# Mutating a nanobody against a Nocardia acetyltransferase

The target, a Nocardia GNAT-family acetyltransferase or one domain of it: MRVVQYADEHLDGIVALCRAEGWPSYPADLDGADRALRAPGSLTLVAIDGHGAIDDIAVVGFAHALSDGWWGYLSLLLVAEHRRREGIGVRLVKELFRRSGVTRLDLITDEASEFYRSRPHTSFEGFRLYPRS

The starting nanobody: QVQLVESGGGSVQAGGSLRLSCAASGVTSPPIAMGWFRQAPGKQREFVAAINSGGDNTYYADSVKGRFTITRDNAKNTMYLQMDSLKPEDTAVYYCNAKSSPIIDSGSDYWGQGTQVTVSS

Here is the predicted structure of the unmutated complex.
């Protein structure tokens, strides 16, 4: 398993993973997915298993973060169900830190999970604002 | 701990309709994504449909597109699958899935116990 930066050949594998795992946003809007994964300020890393078959790249996980060089926000991390608890998620986070140079990644979740609690962290109250209706 | 309870399964004749419900409890806010999977005897579990928290992103497996409609009611923390024009090949145990975090590695992915759908020709 290797962690590499997102490139054109990874999109189909990422979308297939999202379909299999029931994450609808990327499969619902492929152009929007590609735009987000390569947008300025994004750092998108892909976990690839082996060198893949000649016909396919075996994407087993990925992570998308936003950074302006001062702070980082982890917006999405997905690992294939059959590959969880193998340290792929931890490796994706470590590589995000190494490549971005940020000293912390902020994220929002409605439940603190074993994944976050097992790592150095500080918890904060957060607010999600919506436009006026 | 998120808990999911499916309901609405049953037996119908081909061409009939069913509406599945999945009620989520133990949540502090609506799950970020919810979806339906199904498993027929002797087959692997397969994706059916998914919906995000806003309801504006939906995705369907090709085999059900145009026949099934996924919706959610965040006030009730409940997701629905309207299944129309049912075929015998739709016979399966249907499982509800919910994701409570965009960090989908472990502990953020929840499953219901399943509800049986049987479509007779």
């Amino acid at each position: 398993m290797r962690v590499v930066q997102y490139a054109d050949e990874h999109l189909d594998g990422i979308v297939a993973l999202c379909r299999a795992e029931g994450w609808p946003s990327y499969p619902a809007d492929l152009d929007g997915a590609d735009r987000a994964l390569r947008a300025p300020g994004s750092l998108t890393l892909v976990a690839i298993d082996g060198h893949g078959a000649i016909d396919d790249i075996a994407v087993v996980g990925f992570a998308h973060a936003l950074s302006d060089g001062w702070w980082g926000y982890l917006s999405l991390l997905l690992v294939a169900e059959h590959r969880r608890r193998e340290g792929i998620g931890v490796r994706l986070v470590k590589e995000l830190f190494r490549r971005s140079g940020v000293t912390r990644l902020d994220l929002i979740t409605d439940e603190a999970s074993e994944f976050y609690r097992s790592r150095p962290h500080t918890s904060f109250e957060g607010f999600r604002l919506y436009p006026r209706s | 701990q998120v808990q999911l309870v499916e309901s609405g399964g049953g037996s119908v004749q081909a061409g009939g309709s069913l509406r599945l419900s999945c009620a989520a409890s133990g949540v502090t806010s609506p799950p970020i994504a919810m979806g339906w999977f199904r498993q027929a005897p002797g087959k692997q579990r397969e994706f059916v449909a998914a919906i995000n928290s806003g309801g504006d992103n939906t995705y369907y497996a090709d085999s059900v597109k145009g026949r099934f409609t996924i919706t959610r009611d965040n006030a009730k923390n409940t997701m629905y699958l309207q299944m129309d024009s049912l075929k015998p090949e739709d016979t399966a145990v249907y499982y509800c899935n919910a994701k409570s975090s965009p960090i989908i590695d472990s502990g953020s992915d929840y499953w219901g116990q399943g509800t049986q759908v049987t479509v007779s020709s």

In the starting model, the binder's CDR3 paired with the target strand carrying Leu77 and Val79, while CDR1, CDR2 and framework residues covered the target around Trp23. Numbering is sequential along each chain, not an antibody scheme. Every structure and outcome here was computed, and none was measured. Each trial was compared with the best design so far, called the reference.

## S100G

S100G was predicted to leave binding about the same and was not kept. In CDR3, Ser100 only grazed target Asp110 and Glu111, and glycine grazed Asp110 and Arg128, so the hydroxyl apparently contributed little.

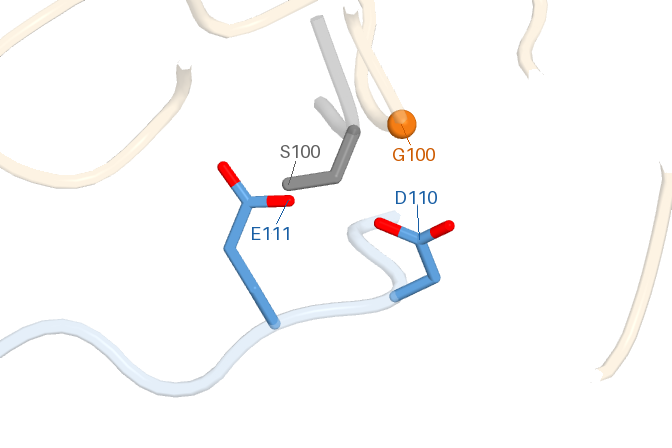
S100G near target Asp110 and Glu111, with the old side chain gray, the new one orange and target residues blue. Throughout, dashed lines are the polar contacts of just the one model drawn; the description keeps to bonds found in a majority of the models.

## Y59W + D109W

Y59W + D109W was expected to hurt badly. CDR2's Tyr59 had hydrogen-bonded to target Arg19 and lain against Pro24 and Pro27, while CDR3's Asp109 formed a salt bridge with target Arg84. The variant could not be placed reliably, and either bulky tryptophan could have been responsible.

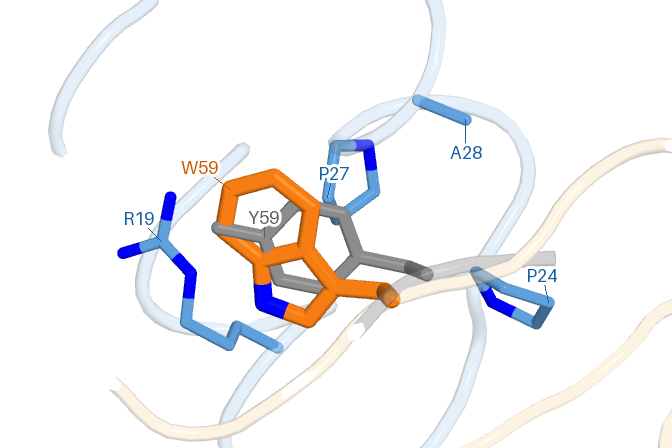
Y59W with target Arg19, Pro24, Pro27 and Ala28.

## Y59K

Y59K brought a large predicted loss. No dependable binding mode emerged, but lysine would plausibly put a positive charge beside target Arg19 and cover the target's prolines less well than tyrosine.

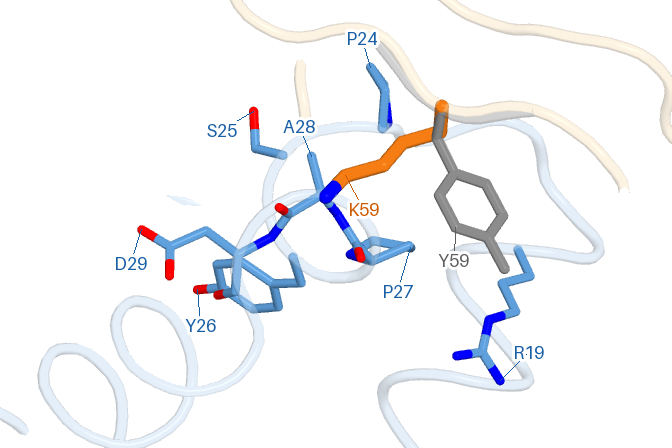
Y59K, laid onto the earlier design's pose, near target Arg19, Pro24 and Pro27.

## D105V + G107A

D105V + G107A was expected to be a weaker binder. In CDR3, Asp105 had rested on target Leu77 and Val79, its backbone bonded to Arg84, while Gly107 had no lasting contact. The variant's placement was uncertain, leaving the cause unresolved.

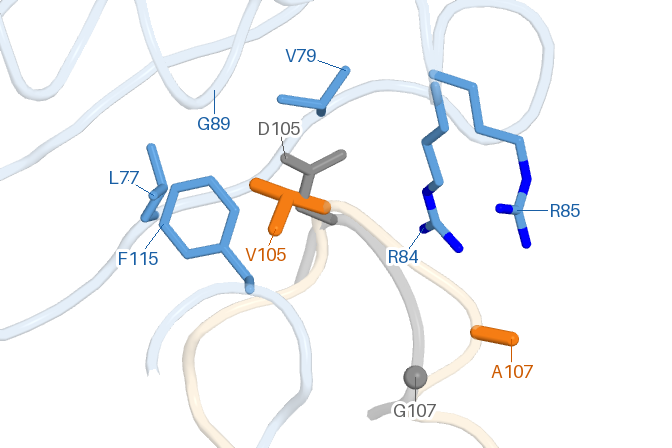
D105V + G107A near target Leu77, Val79 and Arg84.

## N52M + G107S

N52M + G107S gave a large predicted gain and became the reference. In CDR2, Asn52 had only brushed target Pro24 and Ser25, whereas methionine settled against Trp23 and Pro24, rings that suit a flexible, nonpolar chain. Ser107 added a hydrogen bond to the backbone of target Glu111. Either or both may have helped.

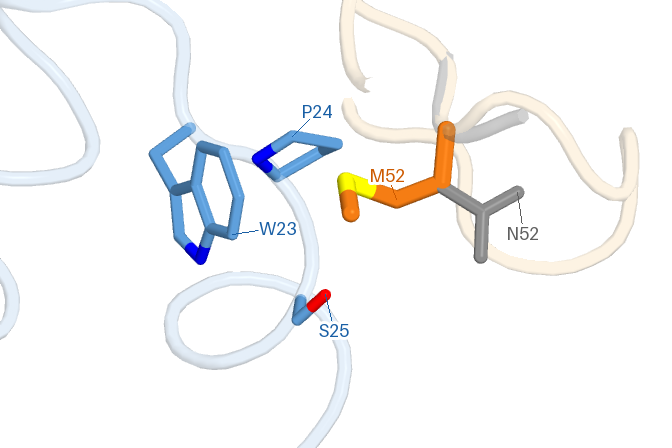
N52M with target Trp23, Pro24 and Ser25.

## I104W

I104W was expected to hurt severely. CDR3's Ile104 had nestled against target Trp23 and Leu78 while its backbone paired with Leu77 and Val79. The variant had no trustworthy pose; tryptophan was probably too large to fit with that pairing intact.

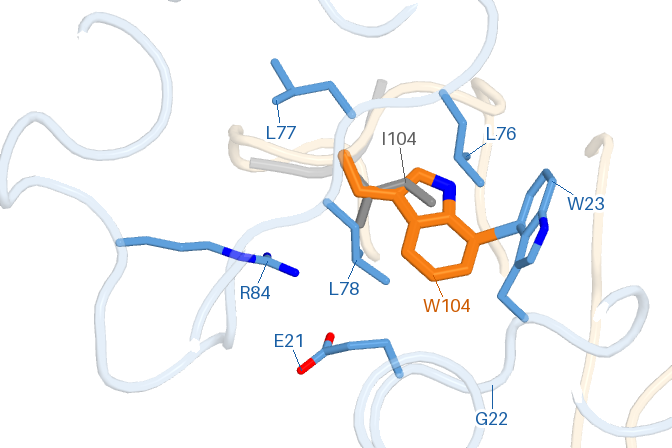
I104W among target Trp23, Leu77 and Leu78.

## I103L

I103L was a predicted loss. At this CDR3 position, leucine retained target Leu74, Leu107 and Tyr116 but exchanged Leu77 and Thr109 for Leu76. Other contacts shifted too, and binder Ser100 lost a hydrogen bond to target Asp110. Since the two residues are isomers, the pocket seemed sensitive to shape.

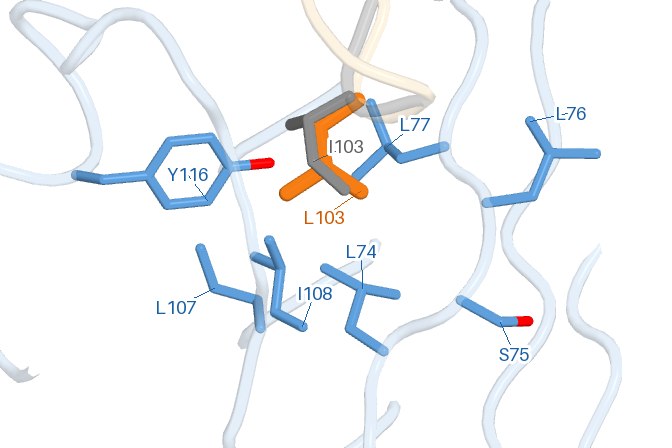
I103L among target Leu74, Leu76, Leu77, Leu107 and Tyr116.

## G54S + S108N

G54S + S108N was expected to help and became the reference. Position 54 in CDR2 made no steady contact before or after. In CDR3, Ser108 had none either, but asparagine's longer amide hydrogen-bonded to target Thr109 and the Glu111 backbone. That made S108N the likelier contributor, though it was not tested alone.

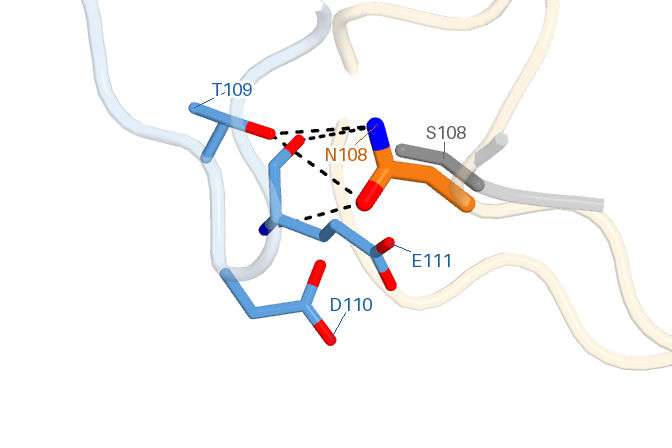
S108N with target Thr109, Asp110 and Glu111.

## N57M + I103Q

N57M + I103Q was expected to be a much weaker binder. In CDR2, Met57 touched target Ser25 just as asparagine had. Gln103 kept isoleucine's neighbours, reached target Leu77 and bonded to the Leu74 backbone. Burying a polar amide among leucines may have cost more than that bond repaid, although Met57 could share the blame.

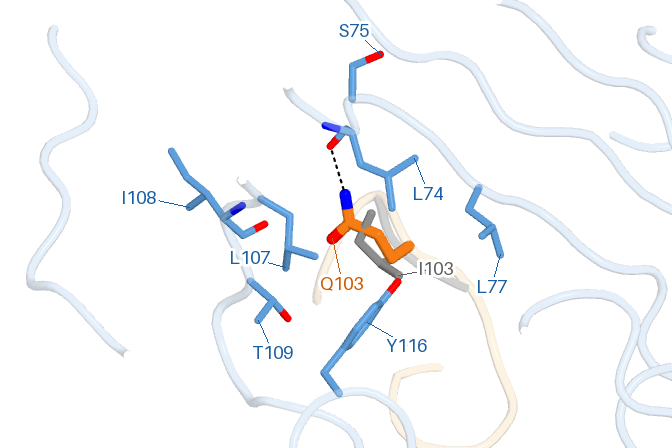
I103Q among target Leu74, Leu77, Leu107 and Tyr116.

## N57I

N57I produced a predicted gain and was carried forward as the reference. The side chain's contact moved from target Ser25 to Pro24, whose nonpolar ring probably suited the branched hydrocarbon.

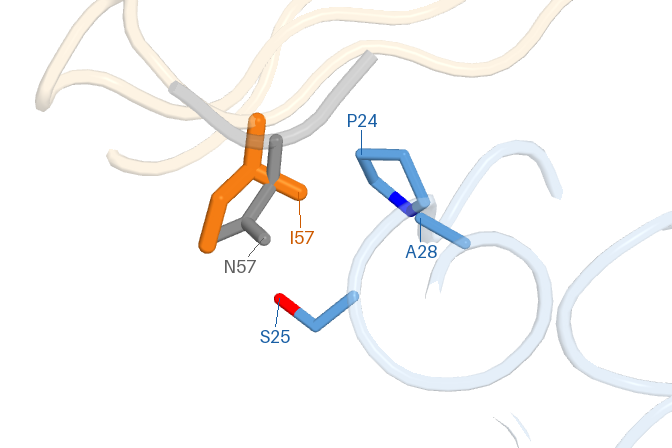
N57I with target Pro24, Ser25 and Ala28.

## I57N + D109N

I57N + D109N was expected to hurt. Position 57 returned from target Pro24 to Ser25. Neutral Asn109 escaped the like charge of target Glu21 but gave up the Arg84 salt bridge. Undoing the previous gain could alone explain the result, so the bridge's value remained unclear.

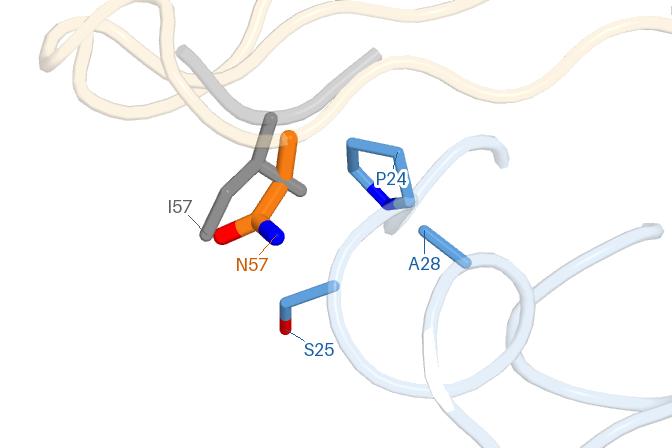
I57N with target Pro24, Ser25 and Ala28.

## N97D + S106H

A large predicted loss followed N97D + S106H, both in CDR3. Asp97 lost asparagine's faint contact with target Glu21, and His106 lay against target Ser113, whereas serine had skimmed Arg84 and Arg85. Binder Asp105 and Asn108 lost their bonds to target Arg84 and Thr109, respectively, suggesting a displaced loop.

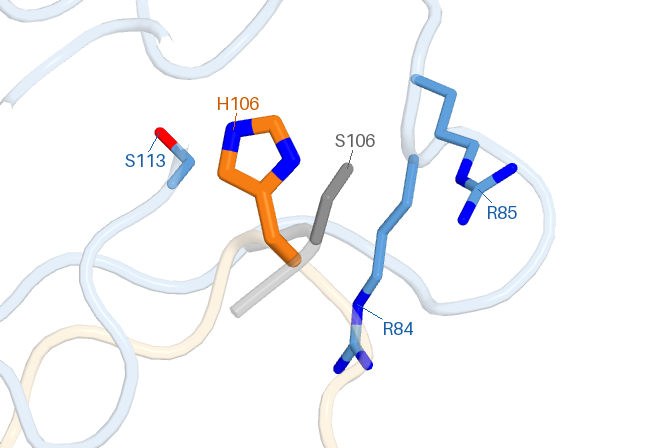
S106H with target Arg84, Arg85 and Ser113.

## N97D + P102T

N97D + P102T was predicted to make little difference and was not kept. Asp97 stayed at the fringe of target Glu21. In CDR3, Thr102 preserved proline's contact with target Leu76 and backbone pairing with Leu77, while reaching Trp23 and bonding to the Ser75 backbone. Unless the mutations offset each other, this pointed to His106 as the previous trial's problem.

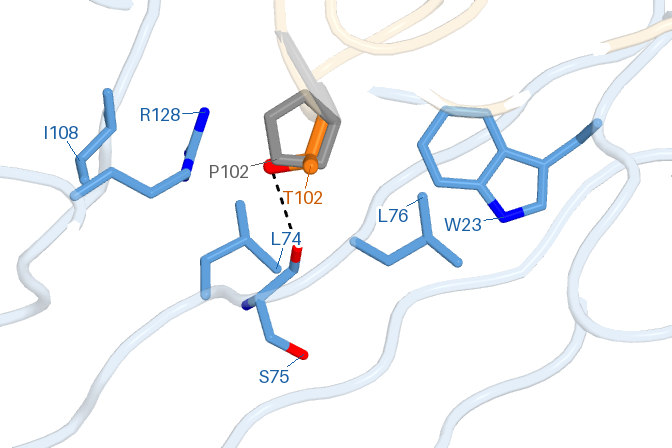
P102T with target Trp23, Ser75 and Leu76.

## D105W + N108H

D105W + N108H was expected to hurt greatly. Trp105 spread from target Val79 onto Leu77, Gly89, Val93 and Phe115, but the backbone bond to Arg84 disappeared. His108 lost asparagine's bonds to target Thr109 and the backbone of Asp110, its partner in the current reference. The added nonpolar contact apparently could not compensate.

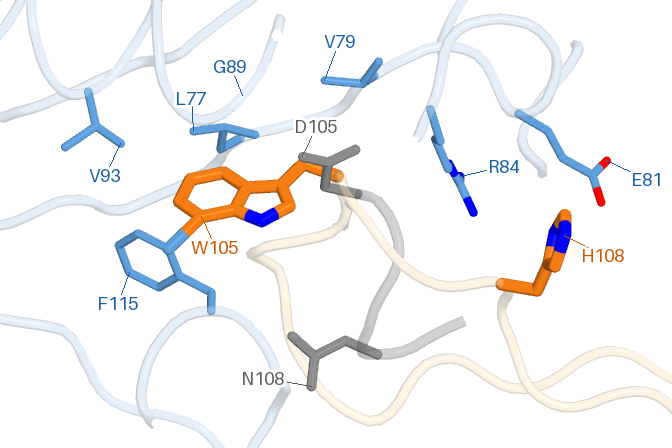
D105W + N108H near target Leu77, Val79, Arg84, Val93 and Phe115.

## Y59L

Y59L left predicted binding essentially unchanged, and the reference stood. Leucine still covered target Arg19, Pro24 and Pro27 without tyrosine's hydrogen bond. Taken with the lysine result, this suggested that nonpolar coverage mattered more than the hydroxyl.

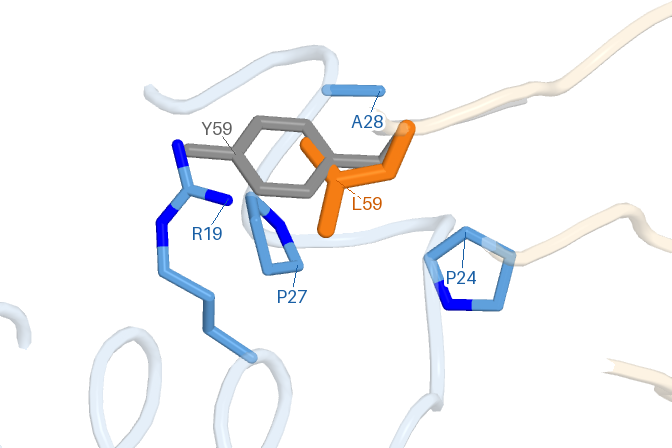
Y59L with target Arg19, Pro24 and Pro27.

## S100G + D109N

S100G + D109N was expected to be a far weaker binder. Ser100 had by now settled against target Asp110, and Asp109 held the Arg84 salt bridge. The variant's position could not be established. S100G had been neutral in the starting design, which cast suspicion on the lost charge, though glycine might have mattered more here.

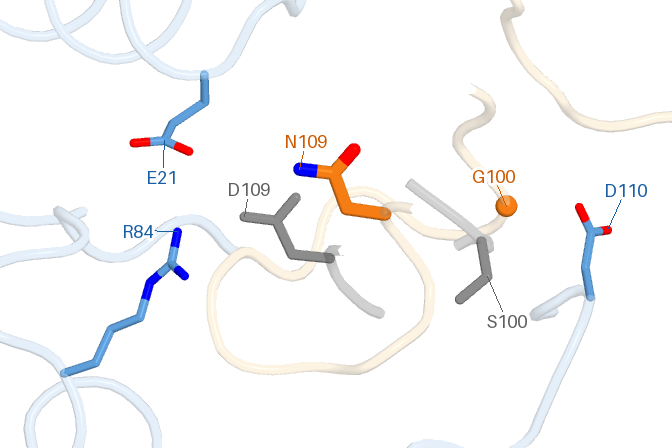
S100G + D109N with target Glu21, Arg84 and Asp110.

## A50I + I104F

A50I + I104F led to a large predicted loss. CDR2's Ala50 had sat against target Gly22 and Pro24, and Ile104 against Trp23 and Leu78. No reliable complex formed in the model. Crowding at 104 would match the tryptophan result, but Ile50 could also have been too big.

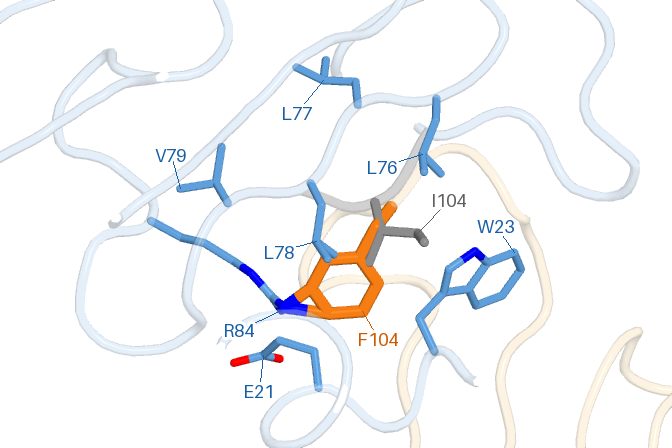
I104F among target Trp23, Leu77 and Leu78.

## P102L

P102L was expected to hurt substantially. Leucine kept target Leu76 and the Leu77 backbone pairing, trading Ser75 for Trp23. Farther along CDR3, Asn108 lost its bond to target Thr109, and Asp109 its packing against Arg84. Since threonine had seemed acceptable, leucine's bulk was a likelier cause than the missing proline ring.

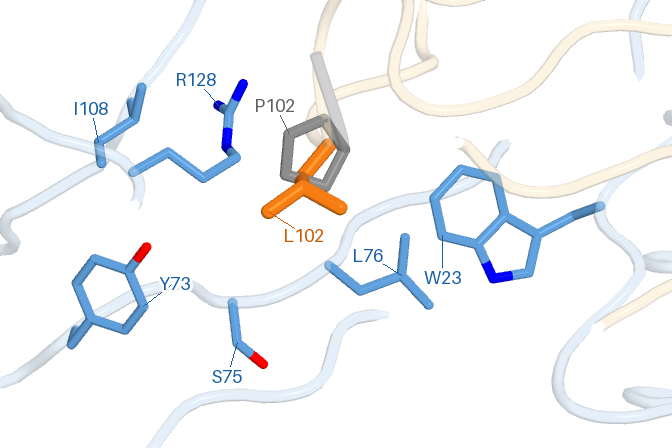
P102L with target Trp23, Ser75 and Leu76.

## The final design

The best design carried N52M + G54S + N57I + G107S + S108N. It had a confidently modelled interface and was expected to be a much stronger binder than the start.

Its sequence: QVQLVESGGGSVQAGGSLRLSCAASGVTSPPIAMGWFRQAPGKQREFVAAIMSSGDITYYADSVKGRFTITRDNAKNTMYLQMDSLKPEDTAVYYCNAKSSPIIDSSNDYWGQGTQVTVSS

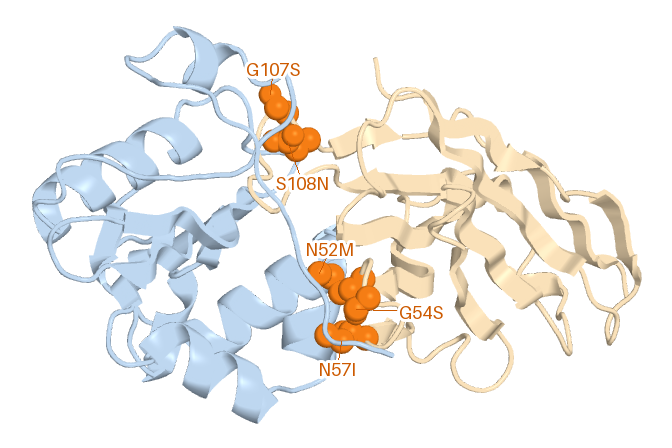
The final complex, with the target pale blue, the binder pale orange and side chains that differ from the start as orange spheres.

## What the predictions favor

The predictions favored CDR3 backbone pairing with target Leu77 and Val79, flanked by closely fitting side chains. Isoleucine did best at binder position 103, against target Leu74, Leu107 and Tyr116, and at 104, against Trp23 and Leu78. Position 102 appeared to need something compact, such as proline or threonine.

Around target Trp23 and Pro24, they favored nonpolar CDR2 residues: isoleucine at 57, tyrosine or leucine at 59, and probably methionine at 52. The polar margins appeared to suit binder Asn108 beside target Thr109 and binder Asp109 opposite target Arg84, though neither was tested alone.

The clearest mutations to avoid were Y59K, P102L, I103L and I104W. Designs with glutamine at 103, phenylalanine at 104 or bulky rings at 105, 106, 108 or 109 also fared poorly in prediction, but each carried a second mutation.